# Side-chain chemistry at a nanobody interface with a NifU domain

A surface that mixes exposed hydrocarbon, charged groups and a proline-rich loop poses a difficult problem for a binder, which must cover the nonpolar atoms without leaving polar ones buried and unpaired. The target here, a NIF system FeS cluster assembly NifU N-terminal domain-containing protein from Hyphomicrobiales, presents such a surface to a nanobody. All structures and outcomes below are computational predictions, and none has been tested in the laboratory.

Target sequence: MSDNIYSDKILEYAAHISRIGRLNNPDATSKKQAHPCGSTITVDLKVEDHIVIDFAHEIHACVLGQASASLLASHIIGQTTQDLKILRKVIYQMLTQDGPSPQAPFEDFSCLQPIKDYKVRHAATLLPFDATIDCIQQIEENKCSNHSFDKKK

Starting nanobody: QLQLQESGPGLVKPSETLSLTCTVSGGSVSDTSYYWGWIRQPPGKGLEWIGDILRLAGPNYNPSLENRVTISVDTSKNQFSLKLSSVTAADTAVYYCARSDDFSLKNLDNVVRGQGTLVTVSS

Folding the sequences together gives this model.
């Protein structure tokens, strides 16, 4: 039944979204849109020594997208960029391929697991993670001063 | 350049444990951002995912094998391993160790894999 995905934990996270807004001087910004529902997010990120030190977002989504964004905002400060890349992989596998739920310190994200049965909601649920990973990729590319413009083929 | 090499006994008796090791060179099993795991190909059949490991999720095993499979990592030797217990003739296959960047090996897409090693289960 659809009430299984609107657990108390989902509703609590959706009702109390932290870090709404924009950063003054982010290291990266990412805007993402989820199809087909049209949910959007803007994420600003600051990273020092591969650790997230600041985060802000603006989210326009259903309750599930709001809960997902709230979960990430509540857990992201102090995390390594590597762990966030891994977390996105874990959430993706949990939702789309019957993968295991996340282990500590991201156990609360297991509340997203029932969404696996609602394929149309997967894109909105992944949106905060996708935007954050895009920010991390931008930051990593900017720190790679040794790239060549002439040899990619 | 990343290379994966399977090693272990090519012949295993029924009811015993199949044990294989993958030695990684040109990369590190300590890089926990990748999926590290095993796939196999029985004679005349398609590839079958056995299992893989990603940090923050732990091991993920094929449900048809999960009671018999253990995958482990030895960072000091830059290796990871497969143990498959209680083997039968149906477990005869070419076994491949593999790494995947973005997806579980369950997808069998975009994996870097070794040359493979034939393991025969026979009395």
């Amino acid at each position: 039944m659809s009430d299984n995905i609107y657990s108390d934990k989902i509703l609590e996270y959706a009702a109390h979204i932290s870090r709404i807004g924009r950063l003054n001087n982010p290291d990266a910004t990412s805007k993402k849109q989820a199809h087909p529902c049209g949910s959007t997010i803007t994420v600003d990120l600051k990273v020092e020594d591969h650790i997230v030190i600041d985060f802000a977002h603006e989210i326009h989504a259903c309750v599930l997208g709001q809960a997902s964004a709230s979960l990430l905002a509540s857990h992201i400060i102090g995390q390594t960029t590597q762990d966030l890349k891994i977390l996105r992989k874990v959430i993706y596998q949990m939702l789309t391929q019957d993968g295991p739920s996340p282990q500590a310190p991201f156990e609360d994200f297991s509340c997203l697991q029932p969404i696996k049965d609602y394929k149309v909601r997967h894109a909105a649920t992944l949106l905060p993670f996708d935007a954050t990973i895009d920010c991390i990729q931008q930051i990593e590319e900017n720190k790679c001063s040794n790239h060549s413009f002439d040899k990619k083929k | 350049q990343l290379q994966l090499q399977e090693s272990g006994p090519g012949l295993v008796k029924p009811s015993e444990t199949l044990s294989l090791t993958c030695t990684v060179s040109g990369g590190s099993v300590s890089d926990t951002s990748y999926y590290w795991g095993w796939i196999r190909q029985p004679p005349g059949k398609g590839l079958e995912w056995i299992g893989d490991i990603l940090r923050l999720a732990g091991p993920n095993y094929n449900p048809s094998l999960e009671n018999r499979v253990t995958i482990s990592v030895d960072t000091s030797k830059n290796q990871f391993s497969l143990k498959l217990s209680s083997v039968t003739a149906a477990d005869t296959a070419v076994y491949y160790c593999a790494r995947s960047d973005d997806f579980s090996l369950k997808n069998l897409d975009n994996v870097v894999r070794g040359q493979g090693t034939l393991v025969t289960v026979s009395s």

Residues are numbered sequentially along each chain, not by an antibody scheme. The target site joins a helical face, including Gln82, Asp83, Lys85, Ile86, Lys89 and Val90, to a loop running from Pro100 to Phe106. The starting nanobody meets it mainly through its second complementarity-determining region, CDR2, with additional contacts from CDR1 and CDR3. Each mutant is made from, and compared with, the best design so far, called the incumbent. All substitutions are in the nanobody.

## 1. Arg55Asn

The CDR2 substitution Arg55Asn sharply decreases predicted affinity. Arg55 forms a salt bridge with Asp83 on the target helix, whereas the mutant cannot be placed reliably on the target. Asparagine is shorter and neutral, so it probably lacks both the reach and the charge to engage that carboxylate. The starting design remains the incumbent.

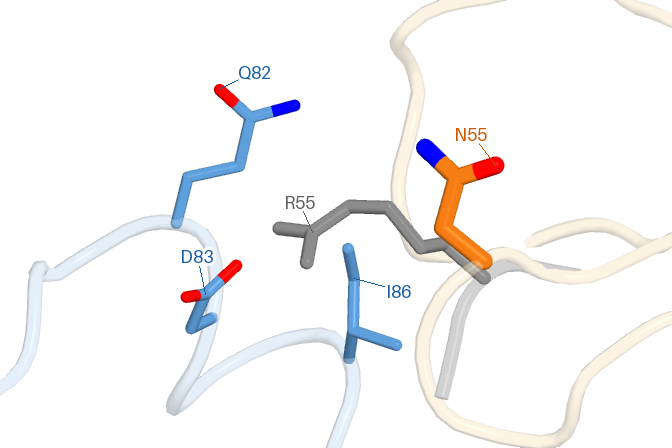
Arg55Asn is shown with the old side chain in gray, the new one in orange, and target residues Gln82, Asp83 and Ile86 in blue. In every panel, a dashed line is a polar contact in that particular model; only those that persist from model to model count as bonds in the text.

## 2. Leu105Glu/Asn107Gly/Asp109Leu

With Leu105Glu/Asn107Gly/Asp109Leu in CDR3, predicted affinity decreases greatly, and the mutant is discarded. Of the original residues, Asn107 grazes target Gln97 and the others make no lasting contact. The mutant has no dependable binding geometry, which such marginal contacts do not explain. An altered CDR3 conformation is one possibility.

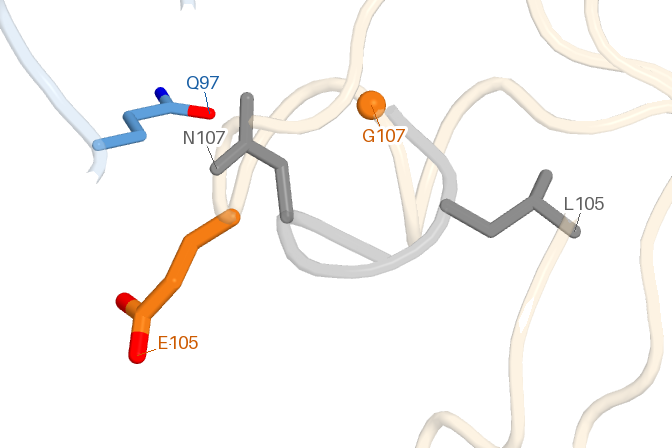
Leu105Glu and Asn107Gly are shown with target Gln97, the mutant superimposed on the earlier design's pose.

## 3. Gly58Arg

Gly58Arg, in CDR2, increases predicted affinity. Where glycine only brushes target Gln103, arginine pairs its backbone with that of target Ser101 and also hydrogen bonds to that residue through its side chain. Nearby, nanobody Leu56 gains contact with target Leu87, and the backbone of nanobody Ala57 bonds to target Gln103. A long hydrogen-bond donor suits an exposed loop, and replacing flexible glycine may also steady CDR2. This mutant becomes the incumbent.

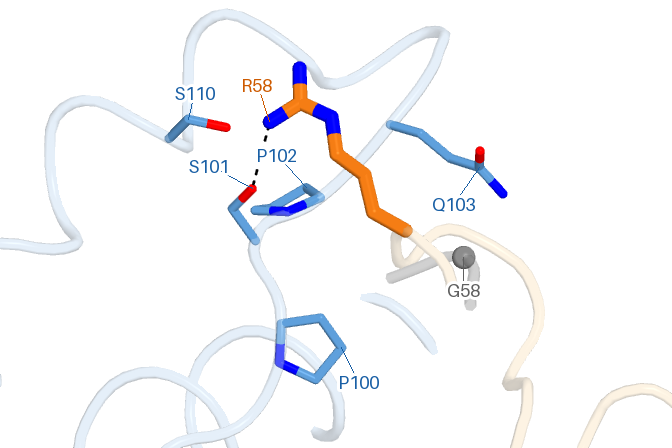
Gly58Arg is shown beside target Pro100 to Gln103 and Ser110, with the previous nanobody superimposed on the new pose.

## 4. Ala57Val

At the adjacent position, Ala57Val causes a large decrease in predicted affinity. Ala57 rests against target Val90 while its backbone bonds to target Gln103, but with valine no credible complex emerges. The space between helix and loop may admit a methyl group but not a branched side chain. Alanine is retained.

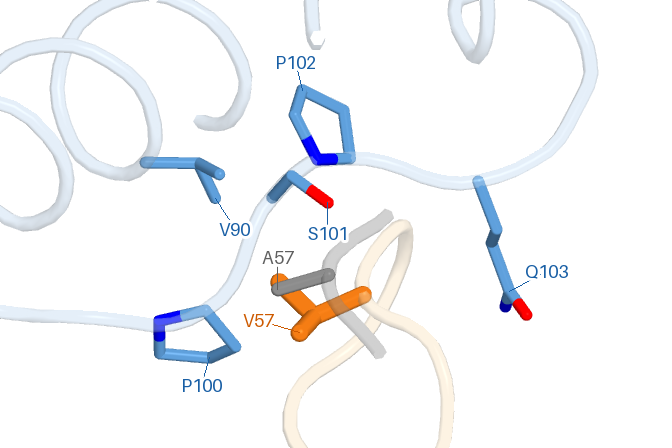
Ala57Val is shown with target Val90 and loop residues Pro100 to Gln103.

## 5. Ser33Leu/Leu105Glu

Combining Ser33Leu/Leu105Glu increases predicted affinity, and both substitutions are carried forward. In CDR1, Leu33 preserves the backbone hydrogen bond that serine makes to target Lys89 and adds packing against target Lys85, Ile86 and Lys89. Leucine suits this face because the lysines' methylene chains extend the nonpolar patch around the isoleucine.

Glu105 in CDR3, like the leucine it replaces, has no persistent partner on the target. The contacts therefore point to Leu33, although neither substitution is tested alone. Glu105, also present in mutant 2, is at least tolerated in this setting.

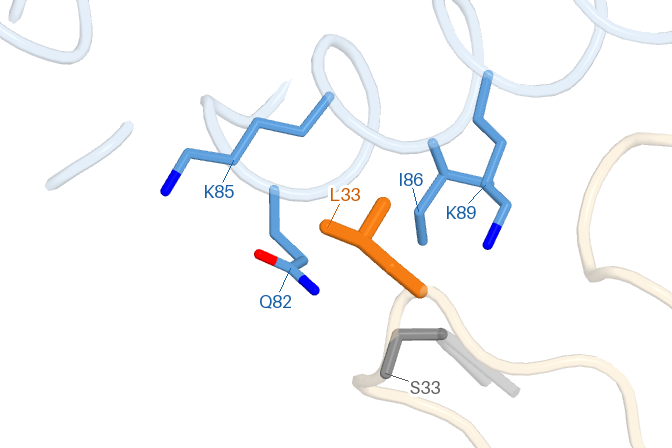
Ser33Leu is shown against target Gln82, Lys85, Ile86 and Lys89.

## 6. Thr32Ser/Ser100Gly/Asp102Ile

The mutant Thr32Ser/Ser100Gly/Asp102Ile shows an increase in predicted affinity and replaces the incumbent. In CDR1, Thr32 only skims target Gln82 and Ile86, whereas Ser32 hydrogen bonds to target Gln82 and Asp83. In CDR3, Asp102 makes a glancing contact with target Gln93, whereas Ile102 lies against target Ile86 and Lys89. Nanobody position 100 has no sustained contact in either form.

The interface also reorganizes. Nanobody Phe103 settles against target Lys85 and Ile86, while nanobody Leu33 gives up those contacts and its backbone bond to Lys89. The backbone of nanobody Arg55 gains a bond to target Gln103. CDR3 appears to take over the nonpolar patch as CDR1 engages its polar edge, but no single substitution can be credited.

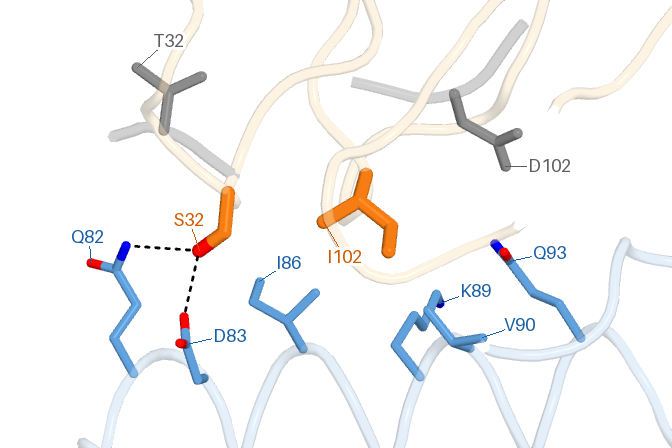
Thr32Ser and Asp102Ile are shown with target Gln82, Asp83, Ile86, Lys89, Val90 and Gln93, the previous nanobody superimposed on the new pose.

## 7. Leu54Asn

With Leu54Asn in CDR2, predicted affinity increases. By this stage Leu54 makes only faint contact with target Ile86, Val90 and Gln103. Asn54 forms a backbone hydrogen bond to Gln103, and nanobody Ser32 gains packing against Ile86. Because the new bond uses the main chain, the benefit may be indirect, with a compact polar residue letting the loop settle better than an underused leucine does. Asn54 joins the incumbent.

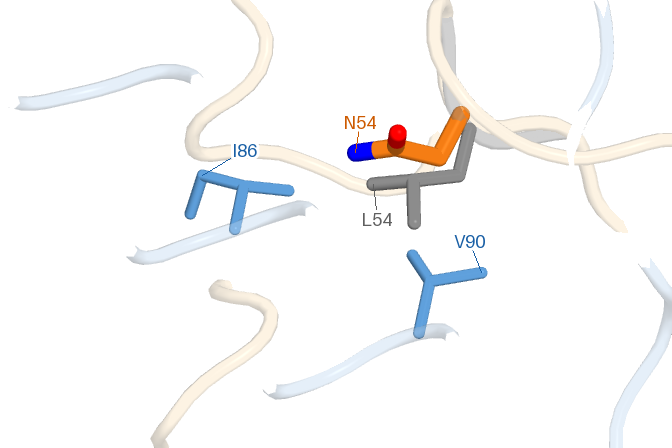
Leu54Asn is shown near target Ile86 and Val90.

## 8. Ser32Leu/Arg55Pro/Arg58Gly

Ser32Leu/Arg55Pro/Arg58Gly decreases predicted affinity steeply and is not kept. In the incumbent, Ser32 bonds to target Gln82 and Asp83, Arg55 pairs with Asp83, and Arg58 now bonds to target Ser101, Ser110 and the backbone of Pro102. None of the replacements has a polar side chain, and proline also lacks a backbone amide hydrogen. Losing this chemistry plausibly explains why the mutant finds no well-defined placement, though the individual effects cannot be separated.

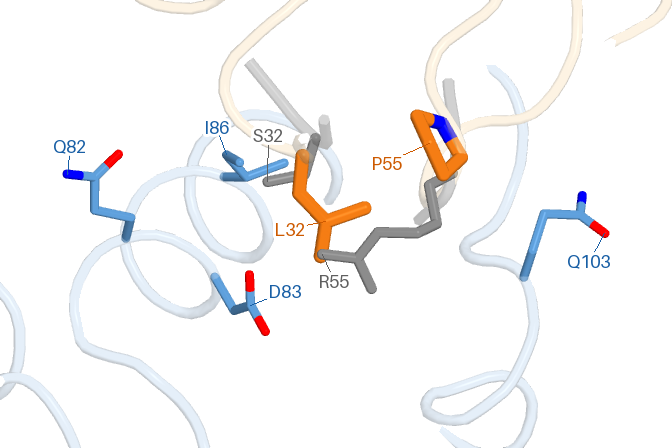
Ser32Leu and Arg55Pro are shown with target Gln82, Asp83, Ile86 and Gln103.

## 9. Asn54Trp/Leu56Tyr/Arg58Tyr

Introducing the aromatic set Asn54Trp/Leu56Tyr/Arg58Tyr produces a large decrease in predicted affinity. The incumbent's Leu56 nestles against target Asp83, Ile86 and Phe106 and pairs its backbone with that of Gln103, while Asn54 and Arg58 bond to the target loop on either side. The mutant's binding mode is unresolved. Bulky rings probably crowd this closely fitted segment, and tyrosine cannot reproduce the donors of arginine. The incumbent stands.

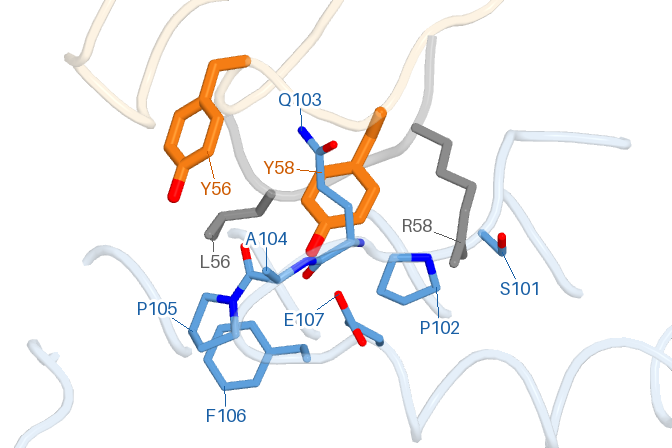
Arg58Tyr and Leu56Tyr are shown along target Ser101 to Glu107, the mutant superimposed on the earlier design's pose.

## 10. Ser32Arg/Asn60Leu

For Ser32Arg/Asn60Leu, predicted affinity decreases markedly, and neither substitution is adopted. Ser32 sits against target Gln82, Asp83 and Ile86, and Asn60 in CDR2 leans on target Pro100. No trustworthy arrangement is obtained for the mutant. Although arginine might complement Asp83, it may be too large for the space serine occupies, and a cost from Leu60 cannot be excluded.

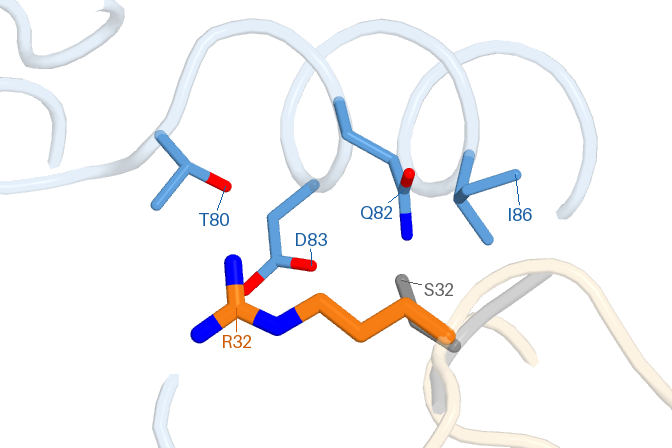
Ser32Arg is shown with target Thr80, Gln82, Asp83 and Ile86, the mutant superimposed on the earlier design's pose.

## 11. Asp31Gly

The CDR1 substitution Asp31Gly strongly decreases predicted affinity. The aspartate's hydrogen bond to target Gln82 gives way to one from the glycine backbone, but neighbouring Ser32 loses its hold on target Gln82, Asp83 and Ile86. Nanobody Leu33 recovers its earlier contacts with target Lys85, Ile86 and Lys89, evidently without compensating. Asp31 may therefore help maintain the loop shape that presents Ser32, and it is retained.

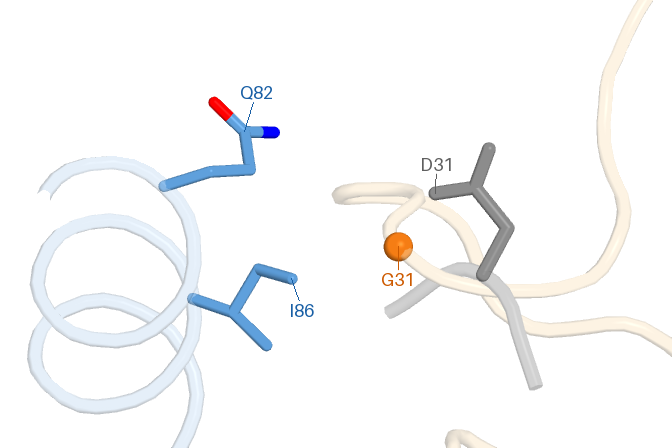
Asp31Gly is shown beside target Gln82 and Ile86.

## 12. Ser32Asn

Ser32Asn brings a large decrease in predicted affinity, so serine stays. Serine bonds to target Gln82 and Asp83 while touching Ile86, whereas the asparagine mutant cannot be positioned with any certainty. Since an amide can also form hydrogen bonds, polarity alone seems insufficient. A requirement for a short hydroxyl side chain would also fit the mutants carrying leucine or arginine here.

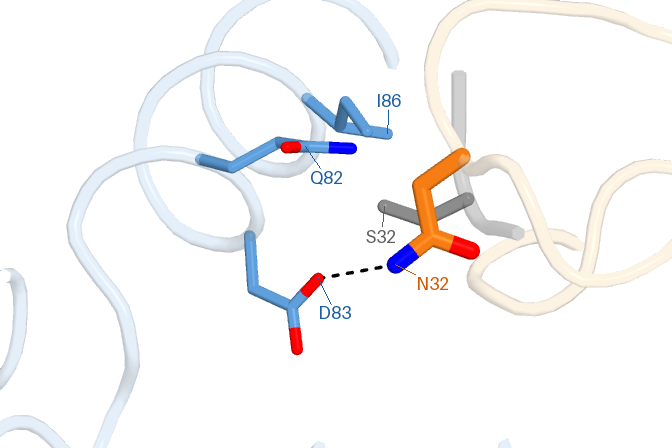
Ser32Asn is shown with target Gln82, Asp83 and Ile86.

## 13. Ser32Thr/Arg58Gly

Restoring two starting residues with Ser32Thr/Arg58Gly decreases predicted affinity greatly. Thr32 keeps the hydrogen bonds to target Gln82 and Asp83, although its packing shifts from Ile86 to Asp83. Gly58 keeps the backbone pairing with target Ser101 but loses the side-chain bonds to Ser101, Pro102 and Ser110, and nanobody Asn60 parts from target Pro100. Together with mutant 3, this suggests that losing arginine is the main cost, though threonine's extra methyl group may contribute. The incumbent is unchanged.

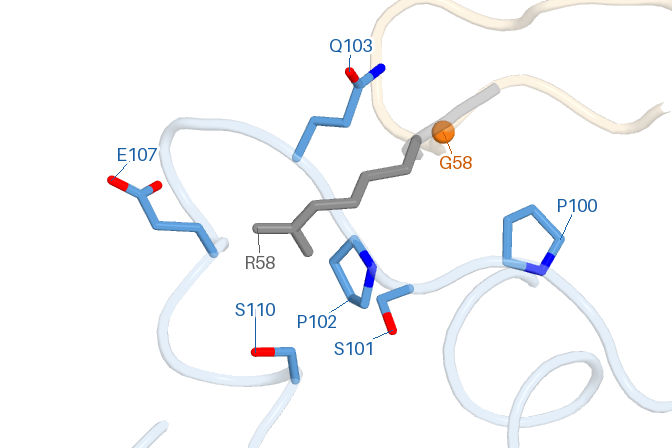
Arg58Gly is shown with target Pro100 to Gln103, Glu107 and Ser110.

## 14. Asn54Arg

After Asn54Arg, predicted affinity decreases sharply. Asn54 bonds through its backbone to target Gln103, but the arginine mutant yields no convincing complex. A long cationic side chain may fit poorly beside target Ile86 and Val90. Limited room would agree with the tolerance of leucine and with the outcome of the mutant containing tryptophan. Asparagine is kept.

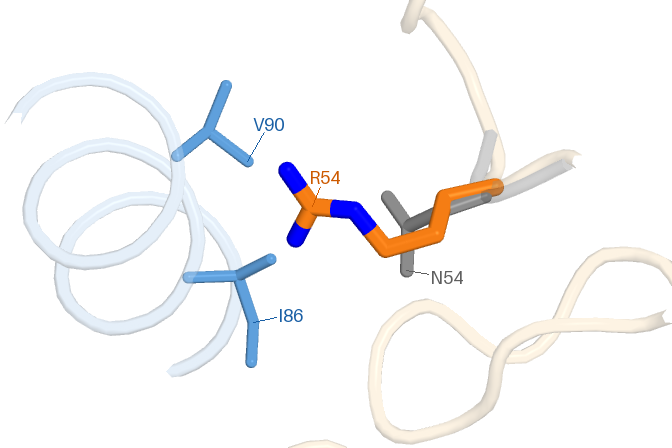
Asn54Arg is shown near target Ile86 and Val90, the mutant superimposed on the earlier design's pose.

## 15. Tyr35Phe

Tyr35Phe, in CDR1, leaves predicted affinity essentially unchanged. Tyr35 hydrogen bonds to target Gln93, whereas phenylalanine lacks the hydroxyl and makes no consistent contact. The bond appears to contribute little, perhaps because water can satisfy both partners equally well. The incumbent keeps tyrosine.

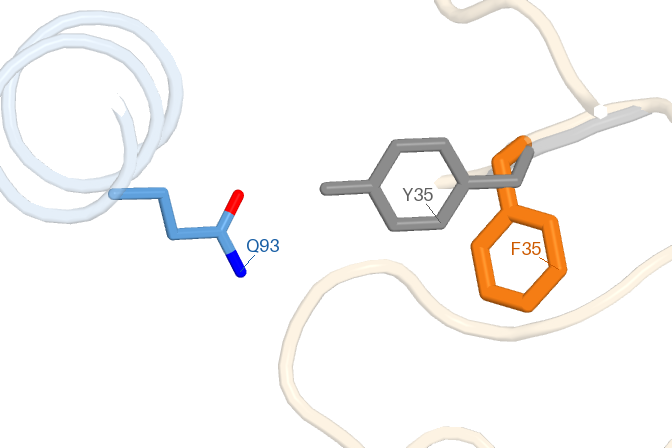
Tyr35Phe is shown beside target Gln93.

## The resulting design and the preferences of the site

The best design overall is mutant 7, whose predicted affinity is far above that of the starting nanobody and whose interface is modelled with confidence. It carries Thr32Ser/Ser33Leu/Leu54Asn/Gly58Arg/Ser100Gly/Asp102Ile/Leu105Glu.

Final nanobody: QLQLQESGPGLVKPSETLSLTCTVSGGSVSDSLYYWGWIRQPPGKGLEWIGDINRLARPNYNPSLENRVTISVDTSKNQFSLKLSSVTAADTAVYYCARGDIFSEKNLDNVVRGQGTLVTVSS

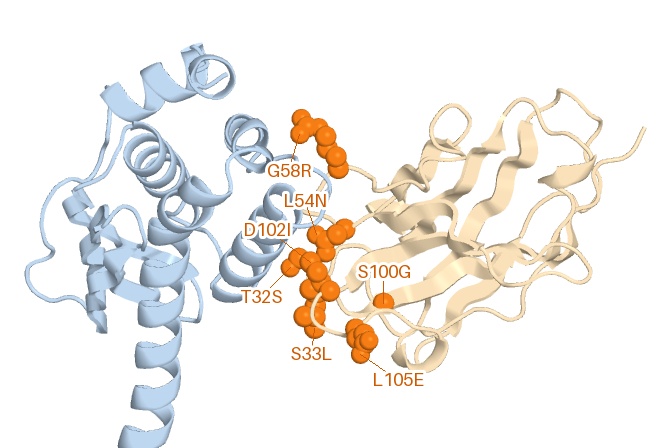
The whole final complex is shown with the target in pale blue, the nanobody in pale orange, and side chains that differ from the start as orange spheres.

The predictions favor a binder whose CDR2 spans helix and loop, with the backbone of residues 54 to 58 bonding to target Gln103 and Ser101. Within that segment they favor a compact asparagine at 54, arginine at 55 for target Asp83, leucine at 56 against target Ile86 and Phe106, a small alanine at 57 beside target Val90, and arginine at 58 for target Ser101, Pro102 and Ser110.

Along the helix, the favored arrangement places nanobody Asp31 and Ser32 at the polar edge formed by target Gln82 and Asp83. The nanobody's hydrophobic Ile102 and Phe103 cover target Ile86 and the adjoining lysine chains, although their individual contributions are untested. The hydroxyl of nanobody Tyr35 appears dispensable. The changes to avoid, on these predictions, are enlarging nanobody positions 32, 54 or 57, filling CDR2 with aromatic rings, placing glycine at 31, and removing the arginine at either 55 or 58.